# A helical minibinder for a Caenorhabditis brenneri BTB domain protein

The binder covered a mostly helical surface toward the C-terminal end of a BTB domain-containing protein from Caenorhabditis brenneri. Greasy side chains lined this patch, with charged ones scattered among them.

Target sequence: MFDFIERDGRSFFGHKQIVKLQSKMISDKDWIRVPKSITVEELCVFLQVTHGVRLQLTAKELKRTIEIASRFGFINTVRYCEQQLIKKDEQSKLKLTRKIKLAVKFKLERYLNHLIKQIKSPERLMRILKRLKIEKLSSESMKTFVGKYLELIDI

Starting binder, 66 residues in three helices: MKDLRKEIMKLPAKDLIKIILKAGDKIDKFAKKLKKTGKKANPKKIFKKVKKFFIRKLKKELKKAK

The predicted pose of the binder on its target:
């Protein structure tokens, strides 16, 4: 059993094998203290997704679960939520730049590759790049943007 | 063209992003001049300018890498 100790001292339990296999950041400890910024409701959603419960999550819940999973190093949970974001993208009312900022922030490379297909001009790509913090882009994200630019200018 | 793409992708991605942004700034300045004069921007001409400027800056960066 692995304990997630929330801000009010209550313990929420995960399977030790599942938690330790999925997170590179989890050491030999059988517990972790959850930051106060994570609510009980958010922790419960995160734990259900991590343990294979296939909830119908809103884009807001998916974004928040990605944030939590990233903090704890649960790469497979991040990838699952990313796939759900891609699947639900047609239903999203968010502007493309906001989606790209999320993808860049959490290194969601599959989501970013999906989103950049919607960029149809080098001018739009340039304006999106201006709204990003270039120094915080991963090398892989930078290569994705460069590749798209070369495609848009027919190189 | 695929051979050129391979050579371009060998350059540091951060430098390529900076060149992309510089090309965008130049085209923005060009578009502002046309708007002030009432001239209509020809999308094909703008595309050629963007591509020409980008290739010129890339050649400079490729020379530095040698």
């Amino acid at each position: 059993m692995f304990d997630f100790i929330e801000r009010d001292g209550r313990s929420f339990f995960g399977h030790k094998q599942i938690v330790k296999l999925q997170s590179k950041m989890i050491s030999d400890k059988d517990w972790i203290r959850v930051p106060k910024s994570i609510t009980v409701e958010e922790l419960c959603v995160f734990l259900q997704v991590t343990h294979g419960v296939r909830l119908q999550l809103t884009a807001k819940e998916l974004k928040r679960t990605i944030e939590i999973a990233s903090r704890f190093g649960f790469i497979n949970t991040v990838r699952y939520c990313e796939q759900q974001l891609i699947k639900k993208d047609e239903q999203s009312k968010l502007k493309l730049t906001r989606k790209i900022k999320l993808a860049v922030k959490f290194k969601l490379e599959r989501y970013l590759n999906h989103l950049i297909k919607q960029i149809k001009s080098p001018e739009r790509l340039m304006r999106i790049l201006k709204r990003l913090k270039i120094e915080k882009l991963s090398s892989e994200s930078m290569k994705t943007f460069v590749g798209k630019y070369l495609e848009l200018i027919d190189i | 063209m695929k051979d050129l793409r391979k050579e371009i992708m060998k350059l540091p991605a951060k430098d390529l992003i900076k060149i992309i942004l510089k090309a965008g700034d130049k085209i923005d300045k060009f578009a502002k001049k046309l708007k002030k004069t009432g001239k209509k921007a020809n999308p094909k001409k703008i595309f050629k300018k963007v591509k020409k400027f980008f290739i010129r800056k890339l050649k400079k960066e490729l020379k530095k890498a040698k």

All structures and binding effects here were computational predictions, with nothing measured. Each variant mutated the incumbent, the best binder so far, and was compared with it. Residues numbered above 66 belong to the target, and the others named belong to the binder.

1. Leu16 to His, Leu21 to Val and Phe54 to Met were together predicted to be severely damaging. Leu16 had rested on target Val146, Leu21 on Leu129, Lys130 and Ile134, and Phe54 on Tyr149, Leu150, Ile153 and Ile155. With these hydrophobic contacts altered at once, the binder could not be placed reliably.

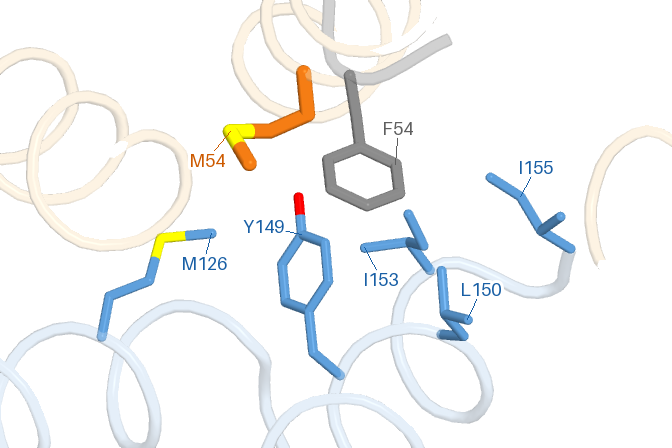
Phe54 to Met near Tyr149, Leu150, Ile153 and Ile155, with the old side chain gray, the new one orange and target residues blue. Each close-up shows one of several predicted models, with close polar atoms joined by dashes; a bond that most other predictions lack is treated as absent in the text.

2. Phe47 to Tyr was predicted to be tolerated. The ring, on the third helix, traded target Ile153 for Pro122. One nonpolar contact apparently made up for the other, and the starting design stayed.

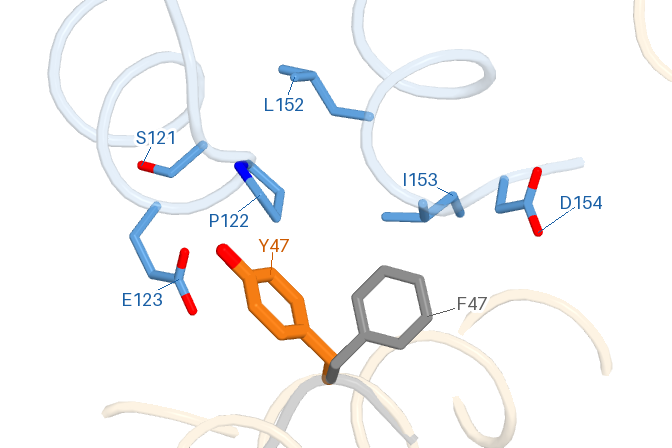
Phe47 to Tyr beside target Pro122 and Ile153.

3. With Ile8 to Met, Ile17 to Thr and Lys51 to Leu, predicted affinity decreased. Met8 still met target Leu150, but the smaller, more polar Thr17 lost Leu129 and Val146, and binder Leu21 came away too. Leu51 touched Ile155 but could not replace lysine's hydrogen bond to the Asp154 backbone.

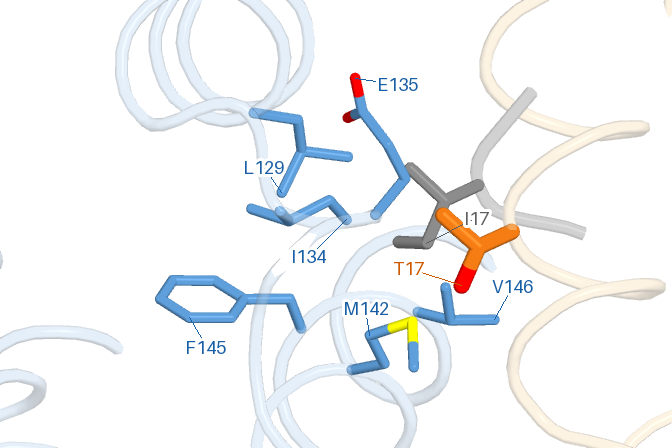
Ile17 to Thr among target Leu129, Ile134, Met142 and Val146.

4. Ile27 to Leu was predicted to be advantageous, and became the incumbent. On the second helix, isoleucine had only grazed target Glu123, whereas leucine settled against it. That fit, or leucine's greater liking for helices, may have outweighed the loss of Lys51's hydrogen bond to Asp154.

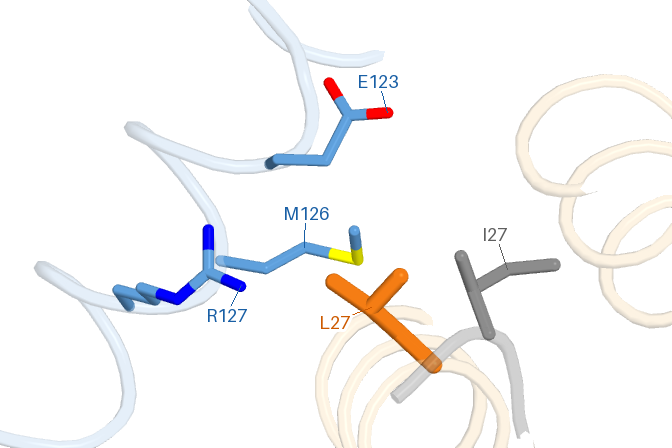
Ile27 to Leu near target Glu123 and Met126.

5. Predicted affinity fell with Ile17 to Met. Methionine kept the same target partners, Leu129, Ile134, Met142 and Val146, while binder Leu21 lost Leu129 and Ile20 gained Met126. These small shifts offered no clear explanation.

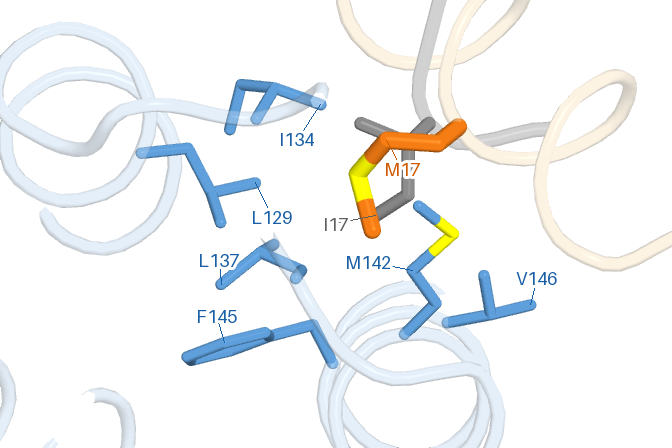
Ile17 to Met among target Leu129, Ile134, Met142 and Val146.

6. Combining Lys18 to Arg, Asp28 to Ser and Phe47 to Tyr was predicted to be damaging. Arg18 found no lasting partner, and Tyr47 kept target Pro122 but lost Ile153. Since that tyrosine had been tolerated earlier, a likelier cost was Asp28's salt bridge to Lys130, which uncharged serine could not form.

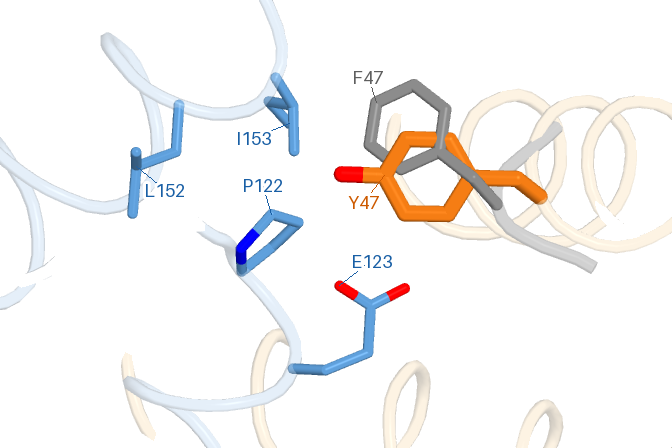
Phe47 to Tyr near target Pro122 and Ile153.

7. Predicted affinity dropped sharply with Arg5 to Trp, Leu16 to Met and Phe54 to Trp. No dependable binding arrangement emerged. Tryptophan could not reproduce Arg5's reach to the target Ile155 backbone, perhaps, or the new rings crowded Leu150, but no single cause was isolated.

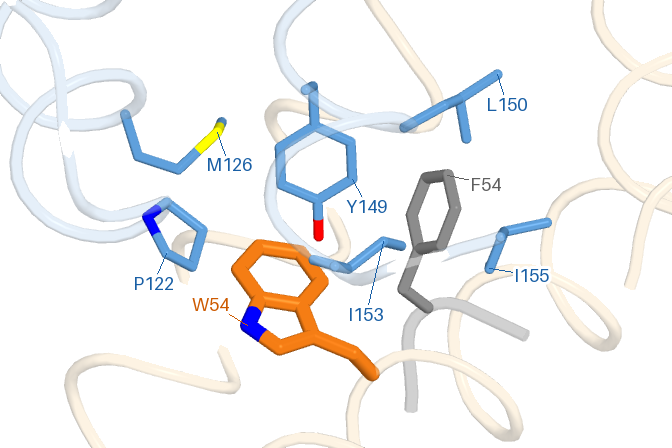
Phe54 to Trp near target Tyr149, Leu150, Ile153 and Ile155.

8. Leu21 to Met, Asp28 to Asn and Phe47 to Gln lowered predicted affinity. Met21 exchanged target Ile134 for Met126, and polar Gln47 left Pro122 and Ile153. Asn28 resembled aspartate in shape but lacked its charge, so the Lys130 salt bridge disappeared again.

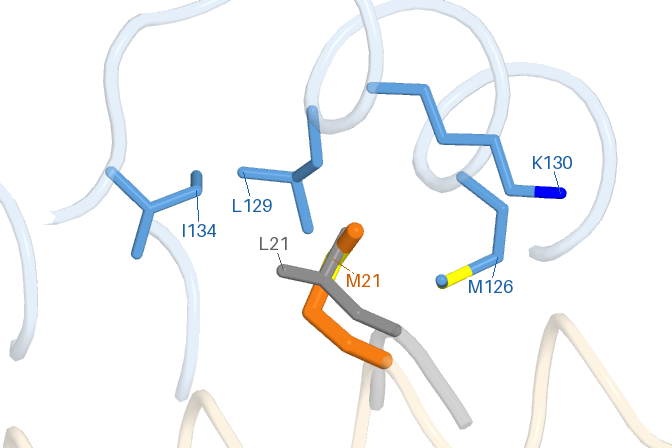
Leu21 to Met among target Met126, Leu129, Lys130 and Ile134.

9. The trio Arg5 to Lys, Lys14 to Ala and Lys51 to Arg was predicted to be damaging. Ala14 still touched target Met142, and Arg51 hydrogen-bonded to the backbones of both Ile153 and Asp154. The shorter Lys5 kept Leu150 but lost the hydrogen bond to Ile155, a plausible source of the decline.

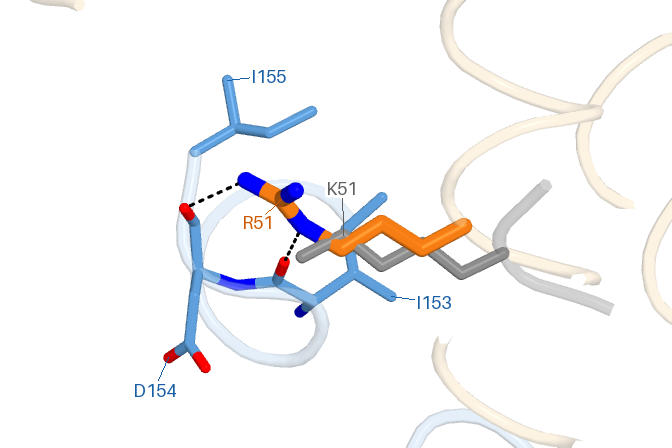
Lys51 to Arg beside target Ile153, Asp154 and Ile155.

10. For Ile17 to Phe, Ile20 to Val and Leu21 to Met, predicted affinity decreased. Phe17 reached additional target residues, Leu137 and Phe145, and Val20 added Met126, while Met21 let go of Lys130 and Ile134. Touching more of the hydrophobic patch did not evidently mean fitting it better.

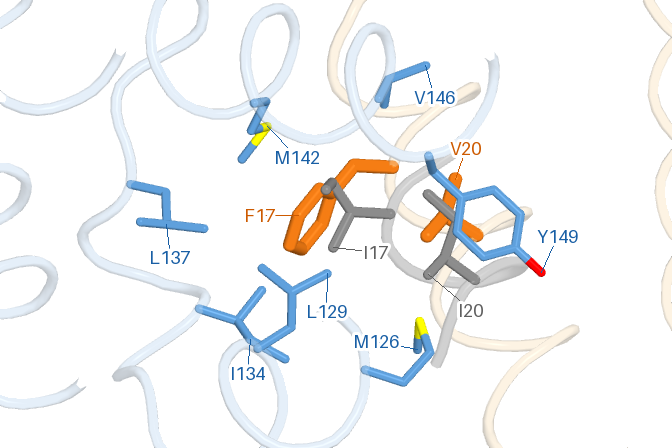
Ile17 to Phe and Ile20 to Val near target Met126, Ile134, Met142, Val146 and Tyr149.

11. A large decrease in predicted affinity followed Ile8 to Thr, Ile17 to Val and Lys51 to Ile. Thr8 stayed on target Leu150, while Ile51 swapped a backbone hydrogen bond to Ile153 for nonpolar contact. Val17, like threonine before it, lost Leu129 and Val146, suggesting that short side chains underfilled this spot.

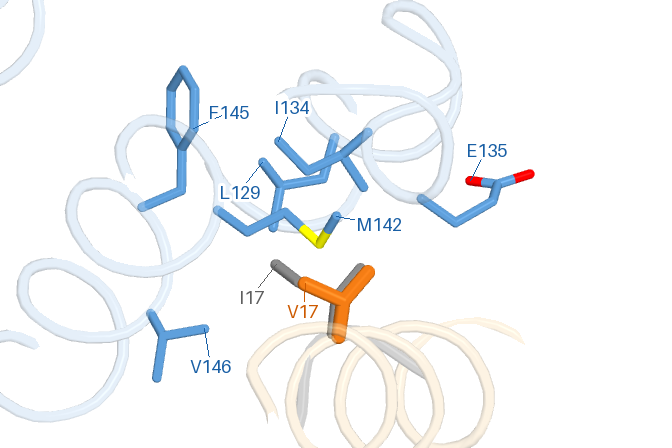
Ile17 to Val among target Leu129, Ile134, Met142 and Val146.

12. Ile17 to Met, Phe54 to Ala and Ile55 to Ala increased predicted affinity, and all were carried forward. Met17 held target Leu129, Ile134 and Met142 but lost Val146. Ala54 gave up the ring's packing, and Ala55 only skimmed Ile155, as isoleucine had. Binder Met9 gained contact with Gly147 and a backbone hydrogen bond to Lys143. Because Met17 alone had been unfavorable, the alanines probably mattered, perhaps by letting the helices reseat.

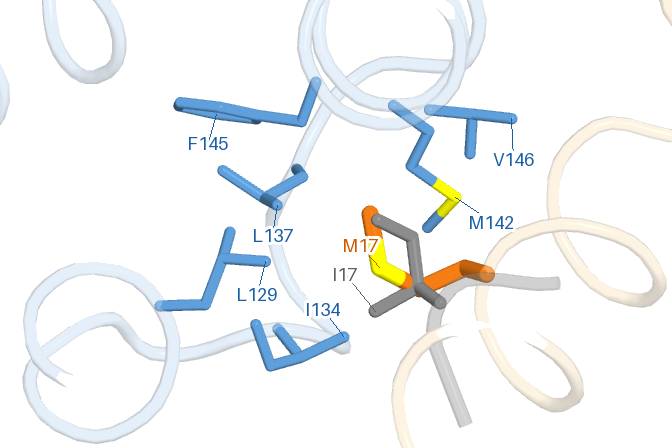
Ile17 to Met near target Leu129, Ile134, Met142 and Val146.

13. Met1 to Ser, Leu27 to Ala and Phe47 to Lys were predicted to be advantageous, giving a new incumbent. Ser1 and Ala27 withdrew from target Ile155 and Glu123, respectively. Lys47 kept Ile153 and took over a salt bridge to Asp154 from Lys51, while binder Val50 gained Ile153. Lysine's greasy stem and charged tip suited those neighbors, though its contribution was not isolated.

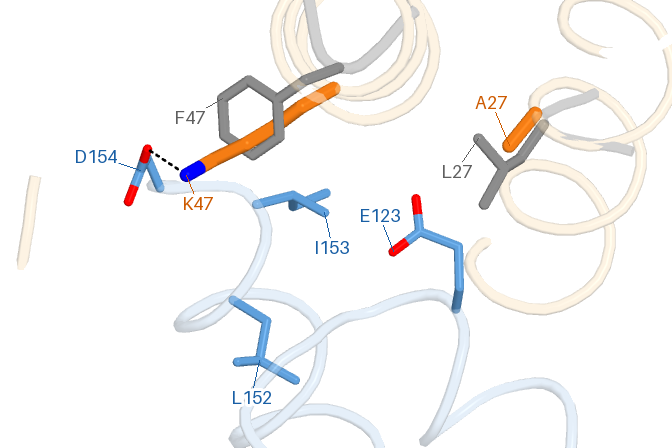
Phe47 to Lys and Leu27 to Ala near target Glu123, Ile153 and Asp154.

14. Ala55 to Phe left predicted affinity essentially unchanged. The ring lay against the target's terminal Ile155, which alanine had hardly reached. This peripheral contact seemed worth little, and alanine stayed.

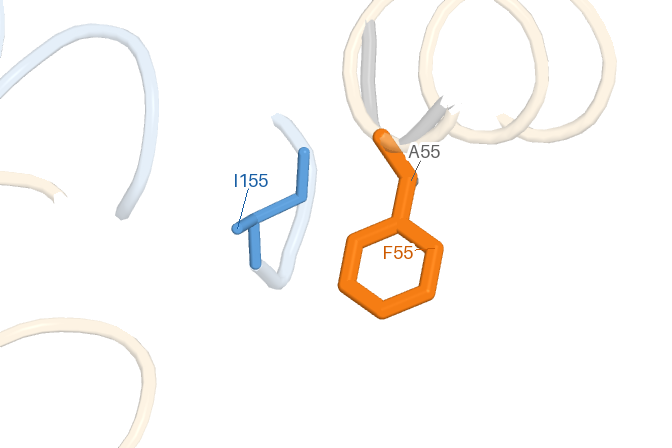
Ala55 to Phe beside target Ile155.

15. Ser1 to Met, Asp25 to Arg and Ala54 to Leu were predicted to be tolerated, without displacing the incumbent. Neither Met1 nor Arg25 engaged the target steadily, and Asp25 had only brushed Lys130. Leu54 packed against Tyr149, Ile153 and Ile155, but Lys47 lost its salt bridge to Asp154, so the effects may have cancelled.

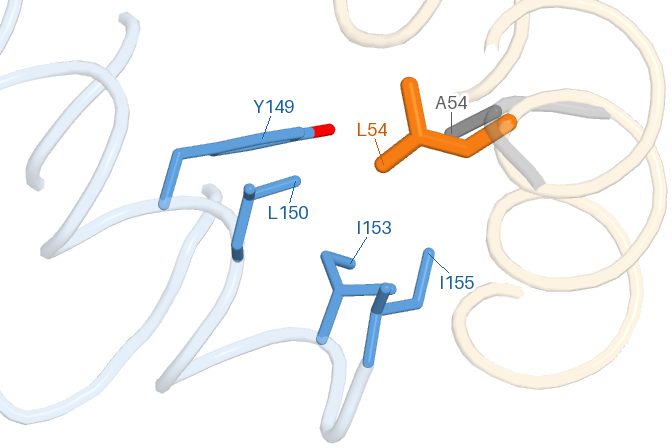
Ala54 to Leu near target Tyr149, Ile153 and Ile155.

16. Predicted affinity declined with Arg5 to Tyr, Gly24 to Met and Val50 to Phe. Met24 spread over target Leu125, Met126, Leu129 and Tyr149, and Phe50 left Ile153 for Pro122, Glu123 and Tyr149. Tyr5 lost the hydrogen bond to Ile155. Binder Met9, Ile20 and Ala23 each shed a contact, hinting that added bulk had shifted the binder.

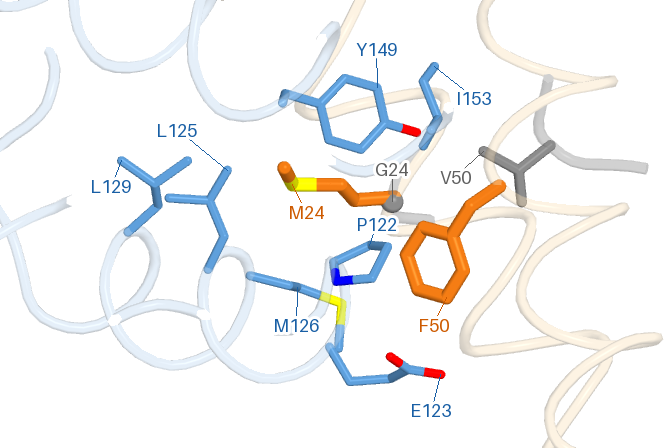
Val50 to Phe and Gly24 to Met near target Pro122, Met126, Leu129 and Tyr149.

17. Lys10 to Ile, Ile20 to Glu and Leu21 to Lys were predicted to be highly damaging. No convincing complex formed. Lys10 and Leu21 had made only glancing contacts, but Ile20 had sat against target Met126, Val146 and Tyr149, where burying a charge would probably be costly.

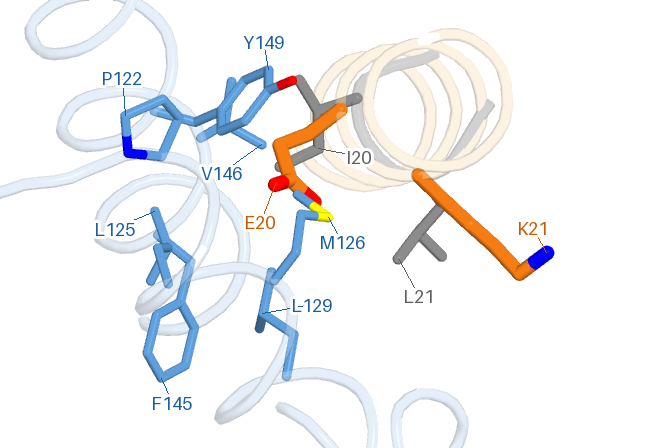
Ile20 to Glu and Leu21 to Lys, overlaid on the earlier design's pose near target Met126, Val146 and Tyr149.

18. With Lys10 to Leu, Ala55 to Ser and Leu58 to Phe, predicted affinity held about level. Positions 10 and 55 remained at the margins of target Lys143 and Ile155. Phe58 kept Ile155 and added Leu150 without apparent benefit, so the incumbent stood.

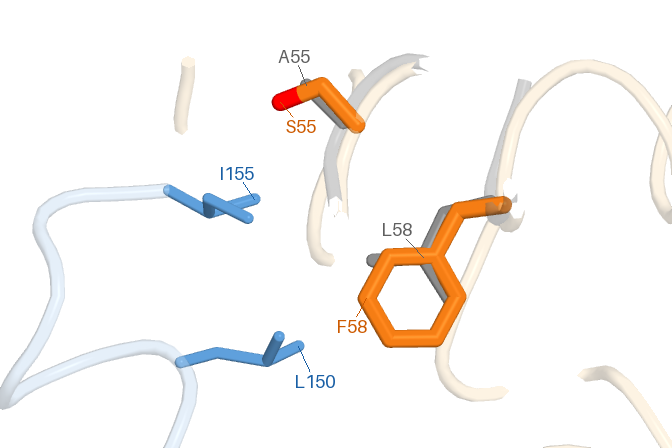
Leu58 to Phe and Ala55 to Ser near target Leu150 and Ile155.

The best design was variant 13, with a confidently modelled interface and a predicted affinity far above the start. It carried Met1 to Ser, Ile17 to Met, Ile27 to Ala, Phe47 to Lys, Phe54 to Ala and Ile55 to Ala.

Final binder: SKDLRKEIMKLPAKDLMKIILKAGDKADKFAKKLKKTGKKANPKKIKKKVKKFAARKLKKELKKAK

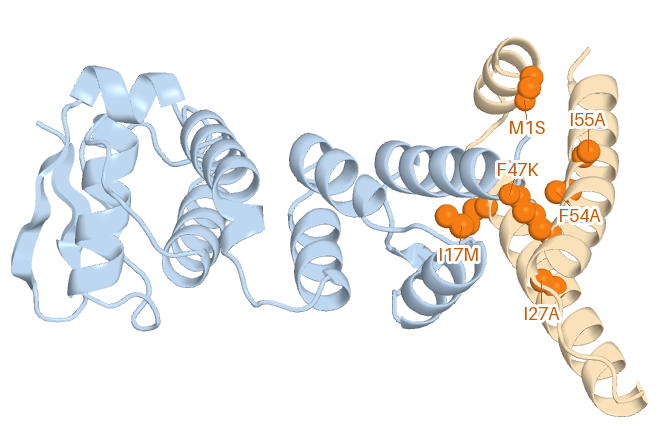
The final complex, with the target pale blue, the binder pale orange and side chains changed from the start as orange spheres.

The predictions favored a hydrophobic center, with binder Met9, Leu16, Met17 and Ile20 covering target Met126, Ile134, Met142, Val146 and Tyr149. Position 17 seemed to need a medium-sized nonpolar side chain, with isoleucine or methionine preferred depending on the rest of the binder. Around this center they favored Asp28 opposite Lys130, Lys47 by Ile153 and Asp154, and Arg5 and Lys51 bonding to the backbone of the target's tail. Val50 and Leu58 covered Ile153 and Ile155, while alanine sufficed at 27, 54 and 55.

The changes to avoid, inferred mostly from combined mutations, were charge at 20 and 21, short side chains at 17, neutralizing Asp28, and replacing Arg5, Leu16 or Lys51. Larger side chains often added contacts without increasing predicted affinity.